Mutating a minibinder against a Halobacillus DinB family protein

Our target is a DinB family protein from Halobacillus. Its binding site spans helices bearing histidines and aromatic side chains, together with loops that mix charged and nonpolar residues.

Here is the target sequence: MKGQGFSKKQQVIRHLKDSIDWVQSLNQLPEESWRLPIEEGKWSVAEVIRHLVLWDDFIIHKRLPYLFTSQDFPGTPDVEVMNSKAAIQARDDSKEETVELFKQTRSKLLEQLADIEDIRYEESLSLKSRKESLYDYLKGIMEHDEHHFKQIKQVINEKDA

And here is the starting minibinder, 85 residues long: MEEFFEEVENILKKIKREEGLTEEEYERGKKELFEDLEAMFSADDGNNKEDVLNFLINKYPYLMEHKELYEFLKRNADEAIREAR

Structure prediction before any mutation:
């Protein structure tokens, strides 16, 4: 028996699976906790989760098809446009619809990343000025999730007190 | 160039306070960001502002959601690139 750390692929897969389960648990939030801004001038939980759905959709369609090709990634997303779109969609959908969409979208991302061989997580992506591995890119995505999840967890804990 | 990084550091200190980052988290994140910015500004291939912003959005998406930082980088990256050359 050898000491086992999670491989880079296993870390990514575990994060995605855990995030799906955790976001599903948010169905338990009262509507007020789901809809009120986390702080004055900040997003609500609804808007944060919908924002993550849009980022997952962007990765699926604008990043993954170009991995390991000679093509550069398609251009920079317009962050302000994405944020505005997420806010509108979060307002228009119920809590349950948003949580289900997160599960469906992230499950698709999980399946596509699981199909990528472990060794390829070390492979450099074609970036103009800076070499990054696939893992380095996905680590940024995981950190983005973790920052947002921390925001939500702080609010849930404070409101339960 | 020192002025550029000083202002980025000032903004990062505001983010540290807003996010409740520990000193260790702040210093590590700052070091990583500064190393990447310096490398991109001085790259032989000649990055433009869009190359820098695209990289930052890909690697530091959460930081780029902080409007003050994003707007400062948008306004000042071209001059920083010129000064690094």
């Amino acid at each position: 028996m050898k000491g086992q750390g999670f491989s880079k692929k296993q870390q990514v897969i575990r994060h995605l699976k855990d995030s799906i389960d955790w976001v599903q648990s948010l169905n338990q939030l009262p509507e007020e906790s789901w809809r009120l801004p986390i702080e004055e001038g900040k997003w609500s939980v609804a808007e944060v989760i919908r924002h993550l759905v849009l980022w997952d959709d962007f990765i699926i369609h604008k990043r993954l098809p170009y991995l390991f090709t000679s093509q550069d990634f398609p251009g920079t997303p317009d962050v302000e446009v994405m944020n505005s779109k997420a806010a509108i969609q979060a307002r228009d959908d119920s809590k349950e619809e948003t949580v289900e969409l997160f599960k469906q979208t992230r499950s698709k991302l999980l399946e596509q990343l699981a199909d990528i061989e472990d060794i390829r997580y070390e492979e450099s992506l074609s970036l103009k000025s800076r070499k990054e591995s696939l893992y380095d890119y996905l680590k940024g995505i995981m950190e983005h999730d973790e920052h947002h999840f921390k925001q939500i967890k702080q609010v849930i804990n404070e409101k339960d007190a | 160039m020192e002025e550029f990084f000083e202002e980025v550091e000032n903004i990062l200190k505001k983010i540290k306070r807003e996010e409740g980052l520990t000193e260790e988290e702040y210093e590590r994140g700052k070091k990583e960001l500064f190393e990447d910015l310096e490398a991109m500004f001085s790259a032989d291939d000649g990055n433009n502002k869009e190359d820098v912003l695209n990289f930052l959005i890909n690697k530091y998406p959460y930081l780029m959601e902080h409007k003050e930082l994003y707007e400062f980088l948008k306004r000042n990256a071209d001059e920083a690139i010129r000064e690094a050359r």

Every complex is modelled and every binding outcome is a prediction, so nothing here is measured. Each mutant is made from the running best, initially the starting design, and compared with it. Mutations are always in the binder.

We begin with Glu19→Lys + Asn58→Phe. Glu19 grazes the target's Gln151, and Asn58 rests against its Tyr137. As long as this pair is included, the binder is predicted to track the running best closely, so we keep the starting design. Lys19 only brushes target Lys150, while Phe58 spreads across target Arg63, Phe73, Leu125, Leu127 and Tyr137. Binder Tyr62 loses its hold on target Gln151, which may offset the extra packing.

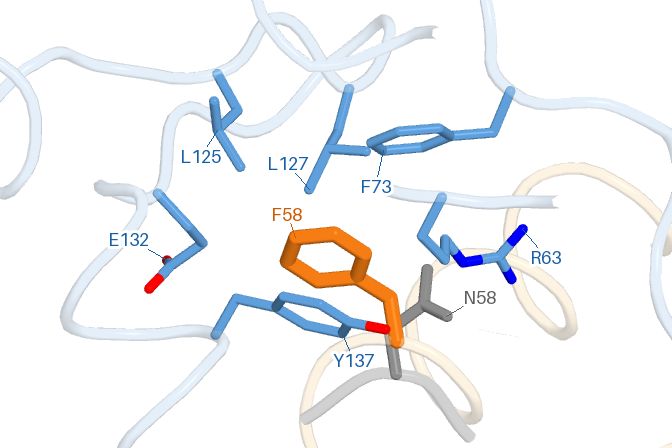
Asn58→Phe, with the old side chain in gray, the new one in orange, and target residues including Arg63, Phe73 and Tyr137 in blue. Each close-up shows one of several predicted models, with close polar atoms joined by dashes; the discussion ignores those that don't recur across predictions.

Next is Asn54→Glu + Ile57→Asn + Asn58→Asp. Asn54 hydrogen-bonds to target Thr76, Ile57 lies against target Trp55, Thr76 and Val79, and Asn58 meets target Tyr137. This mutant shows essentially no change in predicted affinity and is set aside. Both new acids form salt bridges with target Arg63, but Asn57 keeps only the Thr76 contact. Charge pairing may be compensating for lost hydrophobic packing.

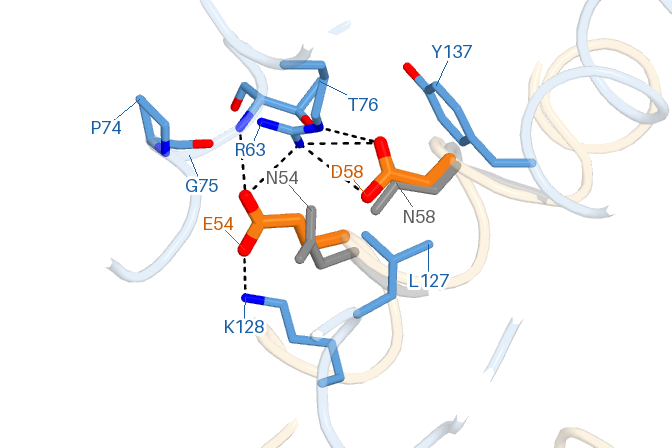
Asn58→Asp and Asn54→Glu, with target Arg63, Thr76 and Tyr137.

Now take Pro61→Ser, in the binder's fourth helix, where the proline leans on target His144. Predicted binding after this mutation is better than that of the running best, so we carry it forward. Ser61 still touches His144, and the local contacts don't explain the gain. Perhaps the binder settles differently, since its Met40 now reaches target Ser129, its Glu65 meets target Trp43, and its Tyr70 hydrogen-bonds to the backbone of target Val79.

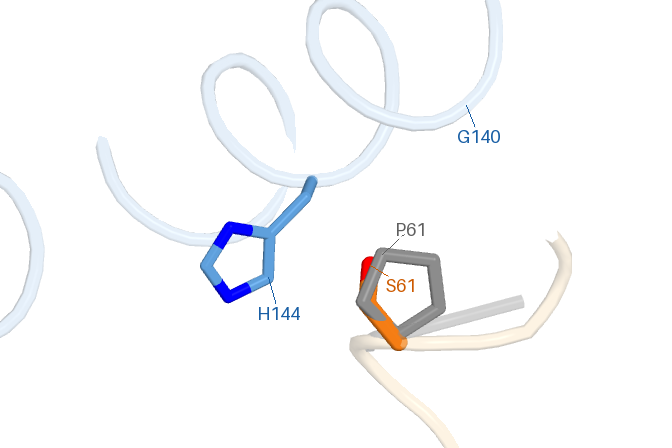
Pro61→Ser beside target Gly140 and His144.

On that background comes Leu53→Arg + Tyr62→Phe + Tyr70→Met. Leu53 skims target Thr76, Tyr62 sits against target His147 and His148, and Tyr70 has its backbone bond plus packing against target Val79 and Glu80. The binder with these mutations is predicted to underperform the running best by a wide margin, and we drop it. It has no reliable modelled placement, so we can't read new contacts or blame any one mutation.

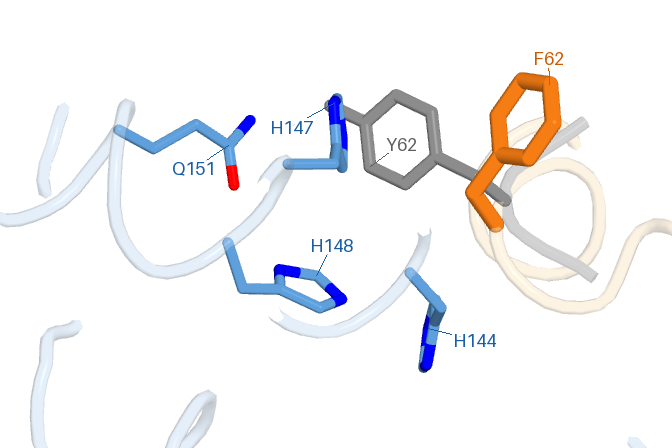
Tyr62→Phe, with target His144, His147, His148 and Gln151.

Consider Gly29→Tyr + Ser61→Pro + Tyr70→Arg. Gly29, in the second helix, has no steady partner, Ser61 touches target His144, and Tyr70 contacts target Val79 and Glu80. With these in place, the binder plausibly binds better, going by the prediction, and becomes the running best. Tyr29 hydrogen-bonds to target Glu143 and His147, Pro61 meets target Gly140 and His144, and Arg70 pairs with Glu80 while staying against Val79. Binder Arg28 also gains a salt bridge to Glu143. These polar contacts with the target's acids may outweigh giving up the serine.

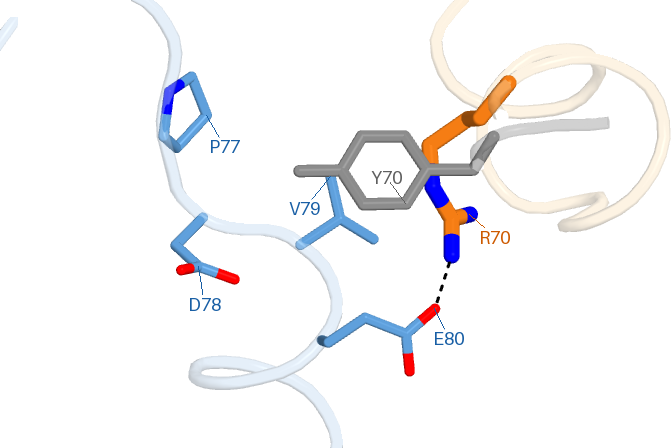
Tyr70→Arg near target Pro77, Asp78, Val79 and Glu80.

The next mutant is Asp36→Tyr + Asp45→Glu + Phe55→Trp. Asp36 forms a salt bridge with target Arg130, binder Phe55 lies against that same arginine, and Asp45 grazes target Lys128. As long as these mutations are included, the binder is expected to underperform the running best, so they aren't kept. Tyr36 touches Arg130 without pairing charges, the new tryptophan shifts to target Phe73 and Leu127, and Glu45 meets target Lys128 and Ser129. A looser grip on Arg130 is one possible cause.

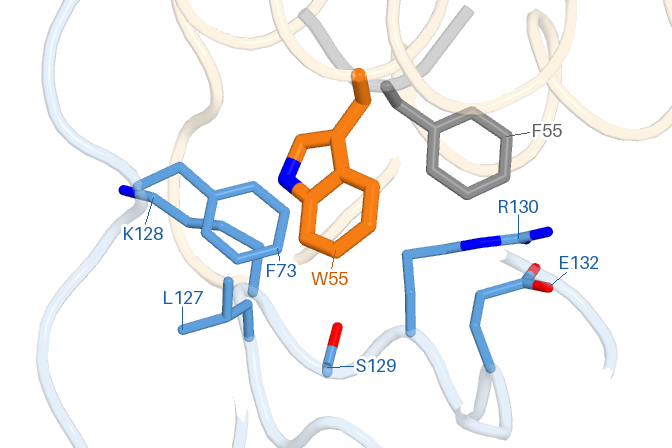
Phe55→Trp, with target Phe73, Leu127, Arg130 and Glu132.

In the third helix we have Phe55→Tyr + Ile57→Phe. Binder Phe55 rests on target Arg130, and Ile57 on target Trp55 and Pro77. Against the target, this mutant shows a gain in predicted affinity, and it takes over as the running best. Tyr55 keeps Arg130, adds target Leu127 and hydrogen-bonds to target Glu132. Phe57 covers target Trp55, Phe58, Thr76, Pro77 and Val79. The hydroxyl seems suited to the charged loop, and the larger side chain to the mostly hydrophobic patch.

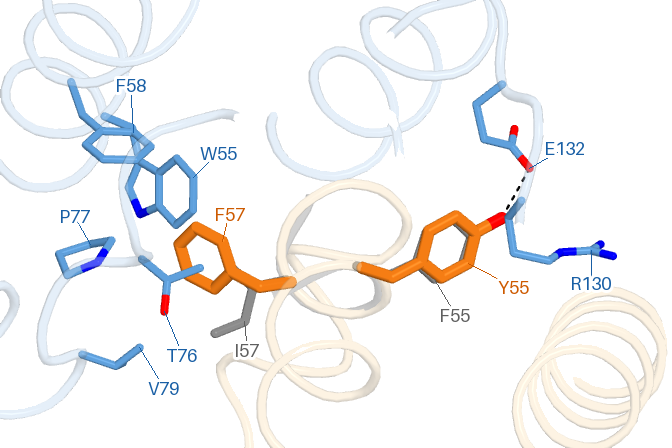
Ile57→Phe and Phe55→Tyr, with target Trp55, Phe58, Val79, Arg130 and Glu132.

What about Asp45→Leu + Phe57→Ile? Asp45, in a loop, skims target Lys128 and Ser129, and Phe57 covers the patch we just saw. Computed binding after these mutations is worse than that of the running best, which stands. Leu45 stays just as peripheral, while Ile57 loses target Phe58 and Thr76. Since binder Tyr55 is still present, this suggests that the ring at position 57 contributes in its own right.

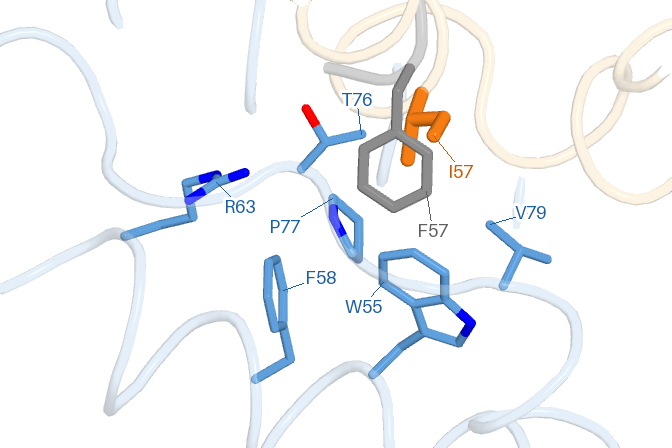
Phe57→Ile among target Trp55, Phe58, Thr76, Pro77 and Val79.

We turn to Asn54→Met + Pro61→Val. Asn54 now only brushes target Thr76, and Pro61 fits against target Trp55, Gly140 and His144. The binder with this pair underperforms the running best in the prediction and is set aside. Met54 reaches target Phe73 and Gly75, and Val61 trades Gly140 for target Ile141. Binder Tyr55 loses target Leu127 and binder Phe57 loses target Phe58, so the new packing may come at its neighbours' expense.

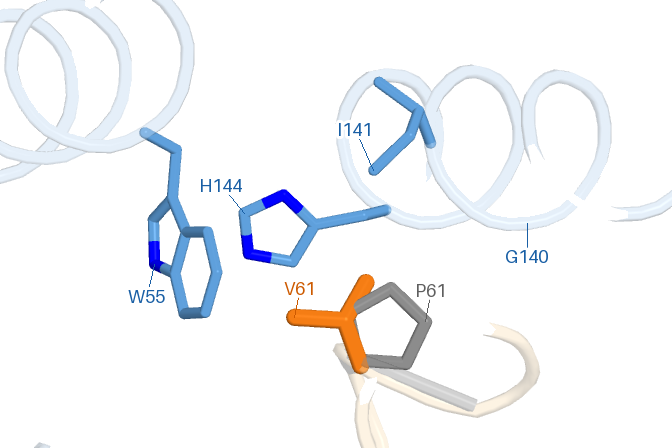
Pro61→Val, with target Trp55, Gly140, Ile141 and His144.

Pro61→Thr changes that same proline alone, at its seat on target Trp55, Gly140 and His144. With threonine in place, the modelled binder plausibly binds worse, so proline stays. The Gly140 contact goes, binder Phe57 again leaves target Phe58, and binder Tyr55 loses its hydrogen bond to target Glu132. Threonine and valine both branch close to the backbone, which may fit poorly here. Serine, favored on an earlier background, has no such branch.

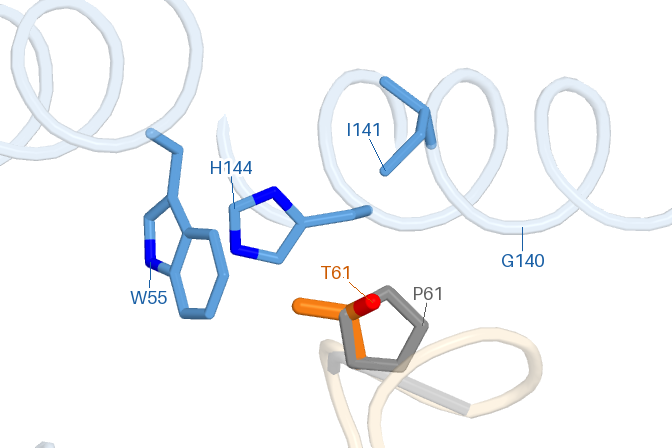
Pro61→Thr beside target Trp55, Gly140, Ile141 and His144.

Now comes Glu35→Asp + Asn54→Glu + Glu65→Asp. Glu35 has no consistent contact, and Asn54 grazes target Thr76. Glu65, in the fourth helix, hydrogen-bonds to target His51, His144 and His148 and also lies against His144. As long as these mutations are included, the binder is predicted to trail the running best, and we leave them behind. Asp35 remains unengaged, and Glu54 pairs with target Lys128. Asp65 keeps the hydrogen bonds but loses the packing, so its shorter reach may be the cost.

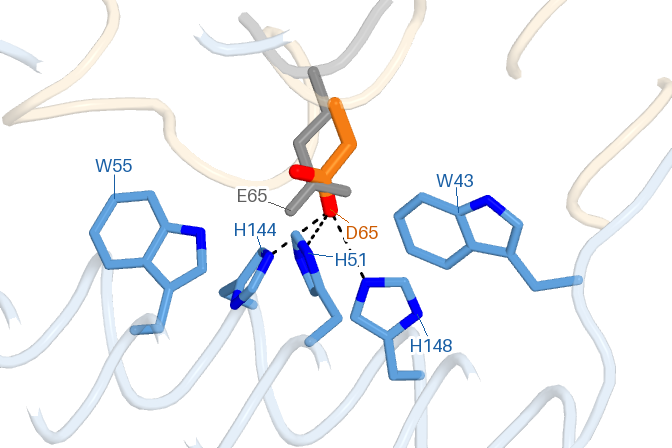
Glu65→Asp, with target His51, His144 and His148.

Glu65→Ser changes only the glutamate facing those target histidines. This mutant shows a large loss in predicted affinity and is discarded. No dependable bound arrangement emerges, but here the effect belongs to a single position. Serine is short and uncharged, and presumably can't engage the histidine cluster as a carboxylate does.

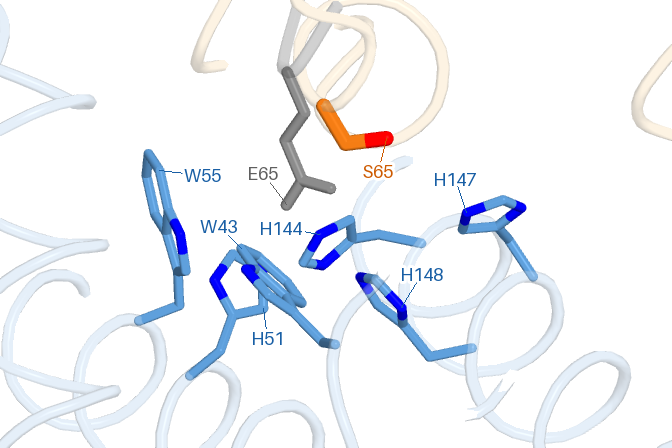
Glu65→Ser near target Trp43, His51, His144 and His148.

Take Arg28→Asp + Lys59→Ser + Glu65→Gln. Arg28 and Lys59 form salt bridges with target Glu143 and Glu132 respectively, while Glu65 holds the histidines. Predicted binding after these mutations is far worse than that of the running best, which we retain. The binder's placement is uncertain. Glutamine has glutamate's length without its charge, which may matter, but the other mutations also remove partners for the target's acids.

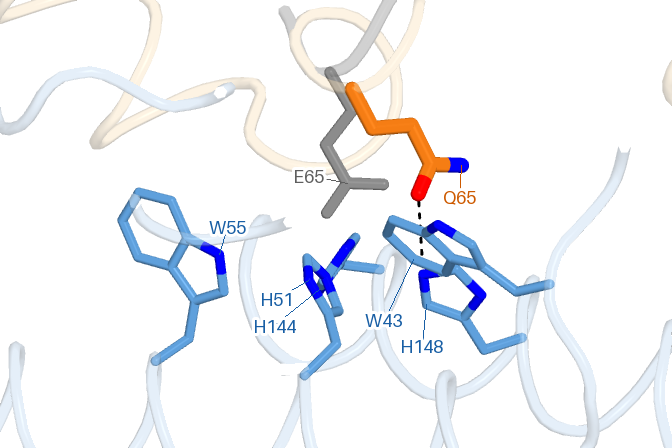
Glu65→Gln, with target His51, Trp55, His144 and His148.

Next we have Asn47→Asp + Glu65→Asp + Lys67→Asp. Asn47 hydrogen-bonds to target Ser129, Glu65 sits at the histidines, and Lys67 brushes target Glu80. The binder with this set is predicted to fall far below the running best and isn't kept. Asp47 and Asp65 preserve the hydrogen bonds, and Asp67 skims target Asn83. However, position 65 again loses its packing against target His144, binder Arg70 loses its bridge to Glu80, and binder Glu71 comes close to that acid. Repulsion may compound the shorter side chain.

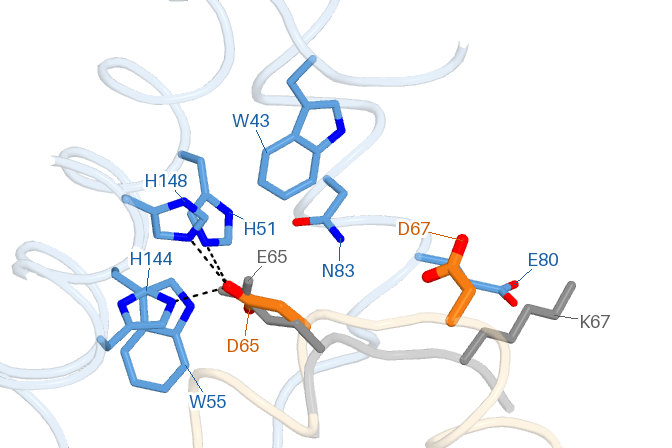
Glu65→Asp and Lys67→Asp, with target His51, Glu80, Asn83, His144 and His148.

Another mutant carries Asp45→Leu + Asp51→Phe + Glu65→Thr. Asp45 lies at the fringe of target Lys128 and Ser129, Asp51 pairs with that lysine, and Glu65 bonds to the histidines. With these mutations in place, the prediction is that the binder plausibly binds far worse, so we pass on it. There is no trustworthy complex to inspect, though removing the carboxylates at binder positions 51 and 65 is a reasonable suspect.

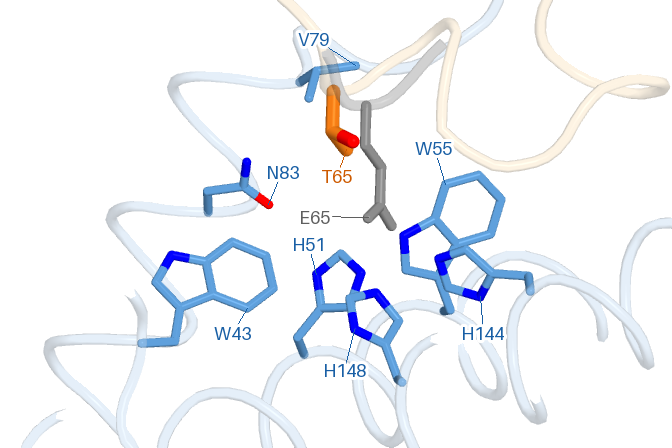
Glu65→Thr, laid onto the earlier design's pose, with target His51, His144 and His148.

Then there is Tyr29→Leu + Glu65→Asp + Arg70→Lys. Tyr29 bonds to target Glu143 and His147, Glu65 to the histidine cluster, and Arg70 to target Glu80. As long as these are included, the binder is expected to underperform the running best badly, and none is carried forward. Its position on the target is unresolved. All charges are conserved, suggesting that side-chain reach and hydrogen bonding matter too.

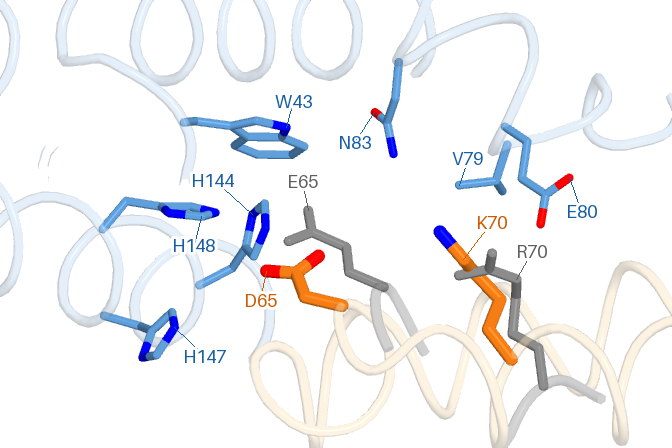
Glu65→Asp and Arg70→Lys, with target Val79, Glu80, His144 and His148.

Consider Tyr29→Arg + Met40→Trp + Asn47→Asp. Tyr29 holds target Glu143 and His147, Met40 leans on target Arg130, and Asn47 bonds to target Ser129. This mutant shows a large loss in computed affinity, leaving the running best unchanged. Arg29 scarcely reaches Glu143. Trp40 stays on Arg130, and Asp47 gains a salt bridge to it as binder Asp36 loses its own. Losing Tyr29's hydrogen bonds, and the one from binder Tyr55 to target Glu132, may account for the drop.

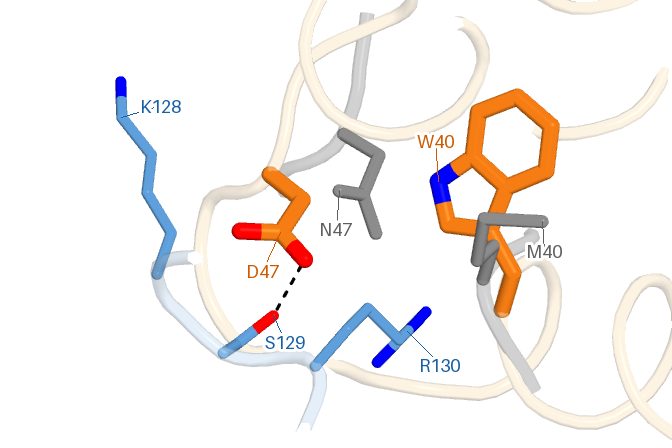
Asn47→Asp and Met40→Trp beside target Lys128, Ser129 and Arg130.

In the second helix, we have Glu25→Ile + Ala39→Gly. Glu25 lightly touches target His147 and Lys150, and Ala39 sits against target Arg130. Modelled binding after this pair is far worse than that of the running best, so it is dropped. Ile25 only grazes His147, Gly39 hardly meets Arg130, and binder Tyr55 loses target Glu132. These changes don't fully explain so large an effect, though glycine may also destabilize the helix.

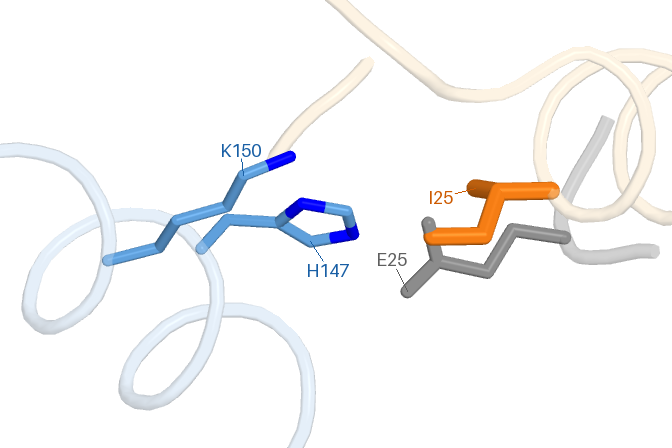
Glu25→Ile, with target His147 and Lys150.

The best design overall is therefore the start with Gly29→Tyr + Phe55→Tyr + Ile57→Phe + Tyr70→Arg, with proline back at position 61. It is predicted to bind far better than the start, and its interface is modelled with confidence.

Here is its sequence: MEEFFEEVENILKKIKREEGLTEEEYERYKKELFEDLEAMFSADDGNNKEDVLNYLFNKYPYLMEHKELREFLKRNADEAIREAR

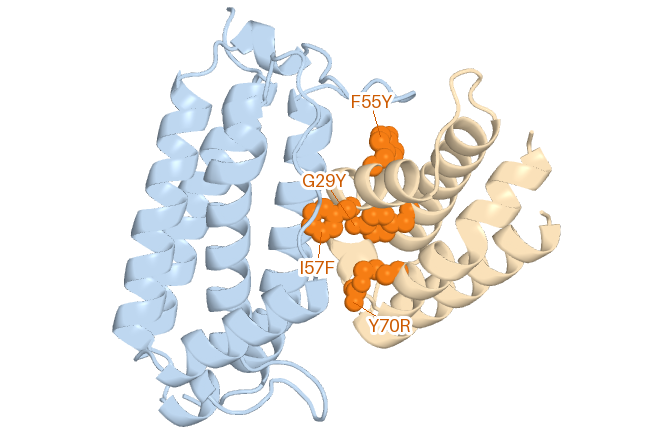
The whole final complex, with the target in pale blue, the binder in pale orange, and side chains that differ from the start as orange spheres.

So what does this target want from a binder? Most clearly, the predictions favor glutamate at binder position 65, reaching target His51, His144 and His148. They favor an aromatic ring at 57 for the patch around target Trp55 and Phe58, and proline at 61, where serine also did well on the starting background.

Around that core, they favor tyrosines at binder positions 29 and 55, offering hydrogen bonds to target Glu143 and Glu132. The best design also matches charges: its Arg28, Lys59 and Arg70 face target Glu143, Glu132 and Glu80, while its Asp36 and Asp51 face target Arg130 and Lys128. These positions changed only in combination, so their individual worth is less certain.

The predictions argue against shortening or neutralizing binder Glu65, and against threonine or valine at 61. More tentatively, they disfavor shrinking the side chain at 57, putting glycine at 39, adding negative charge near target Glu80, and trading polar partners for bulk around target Arg130.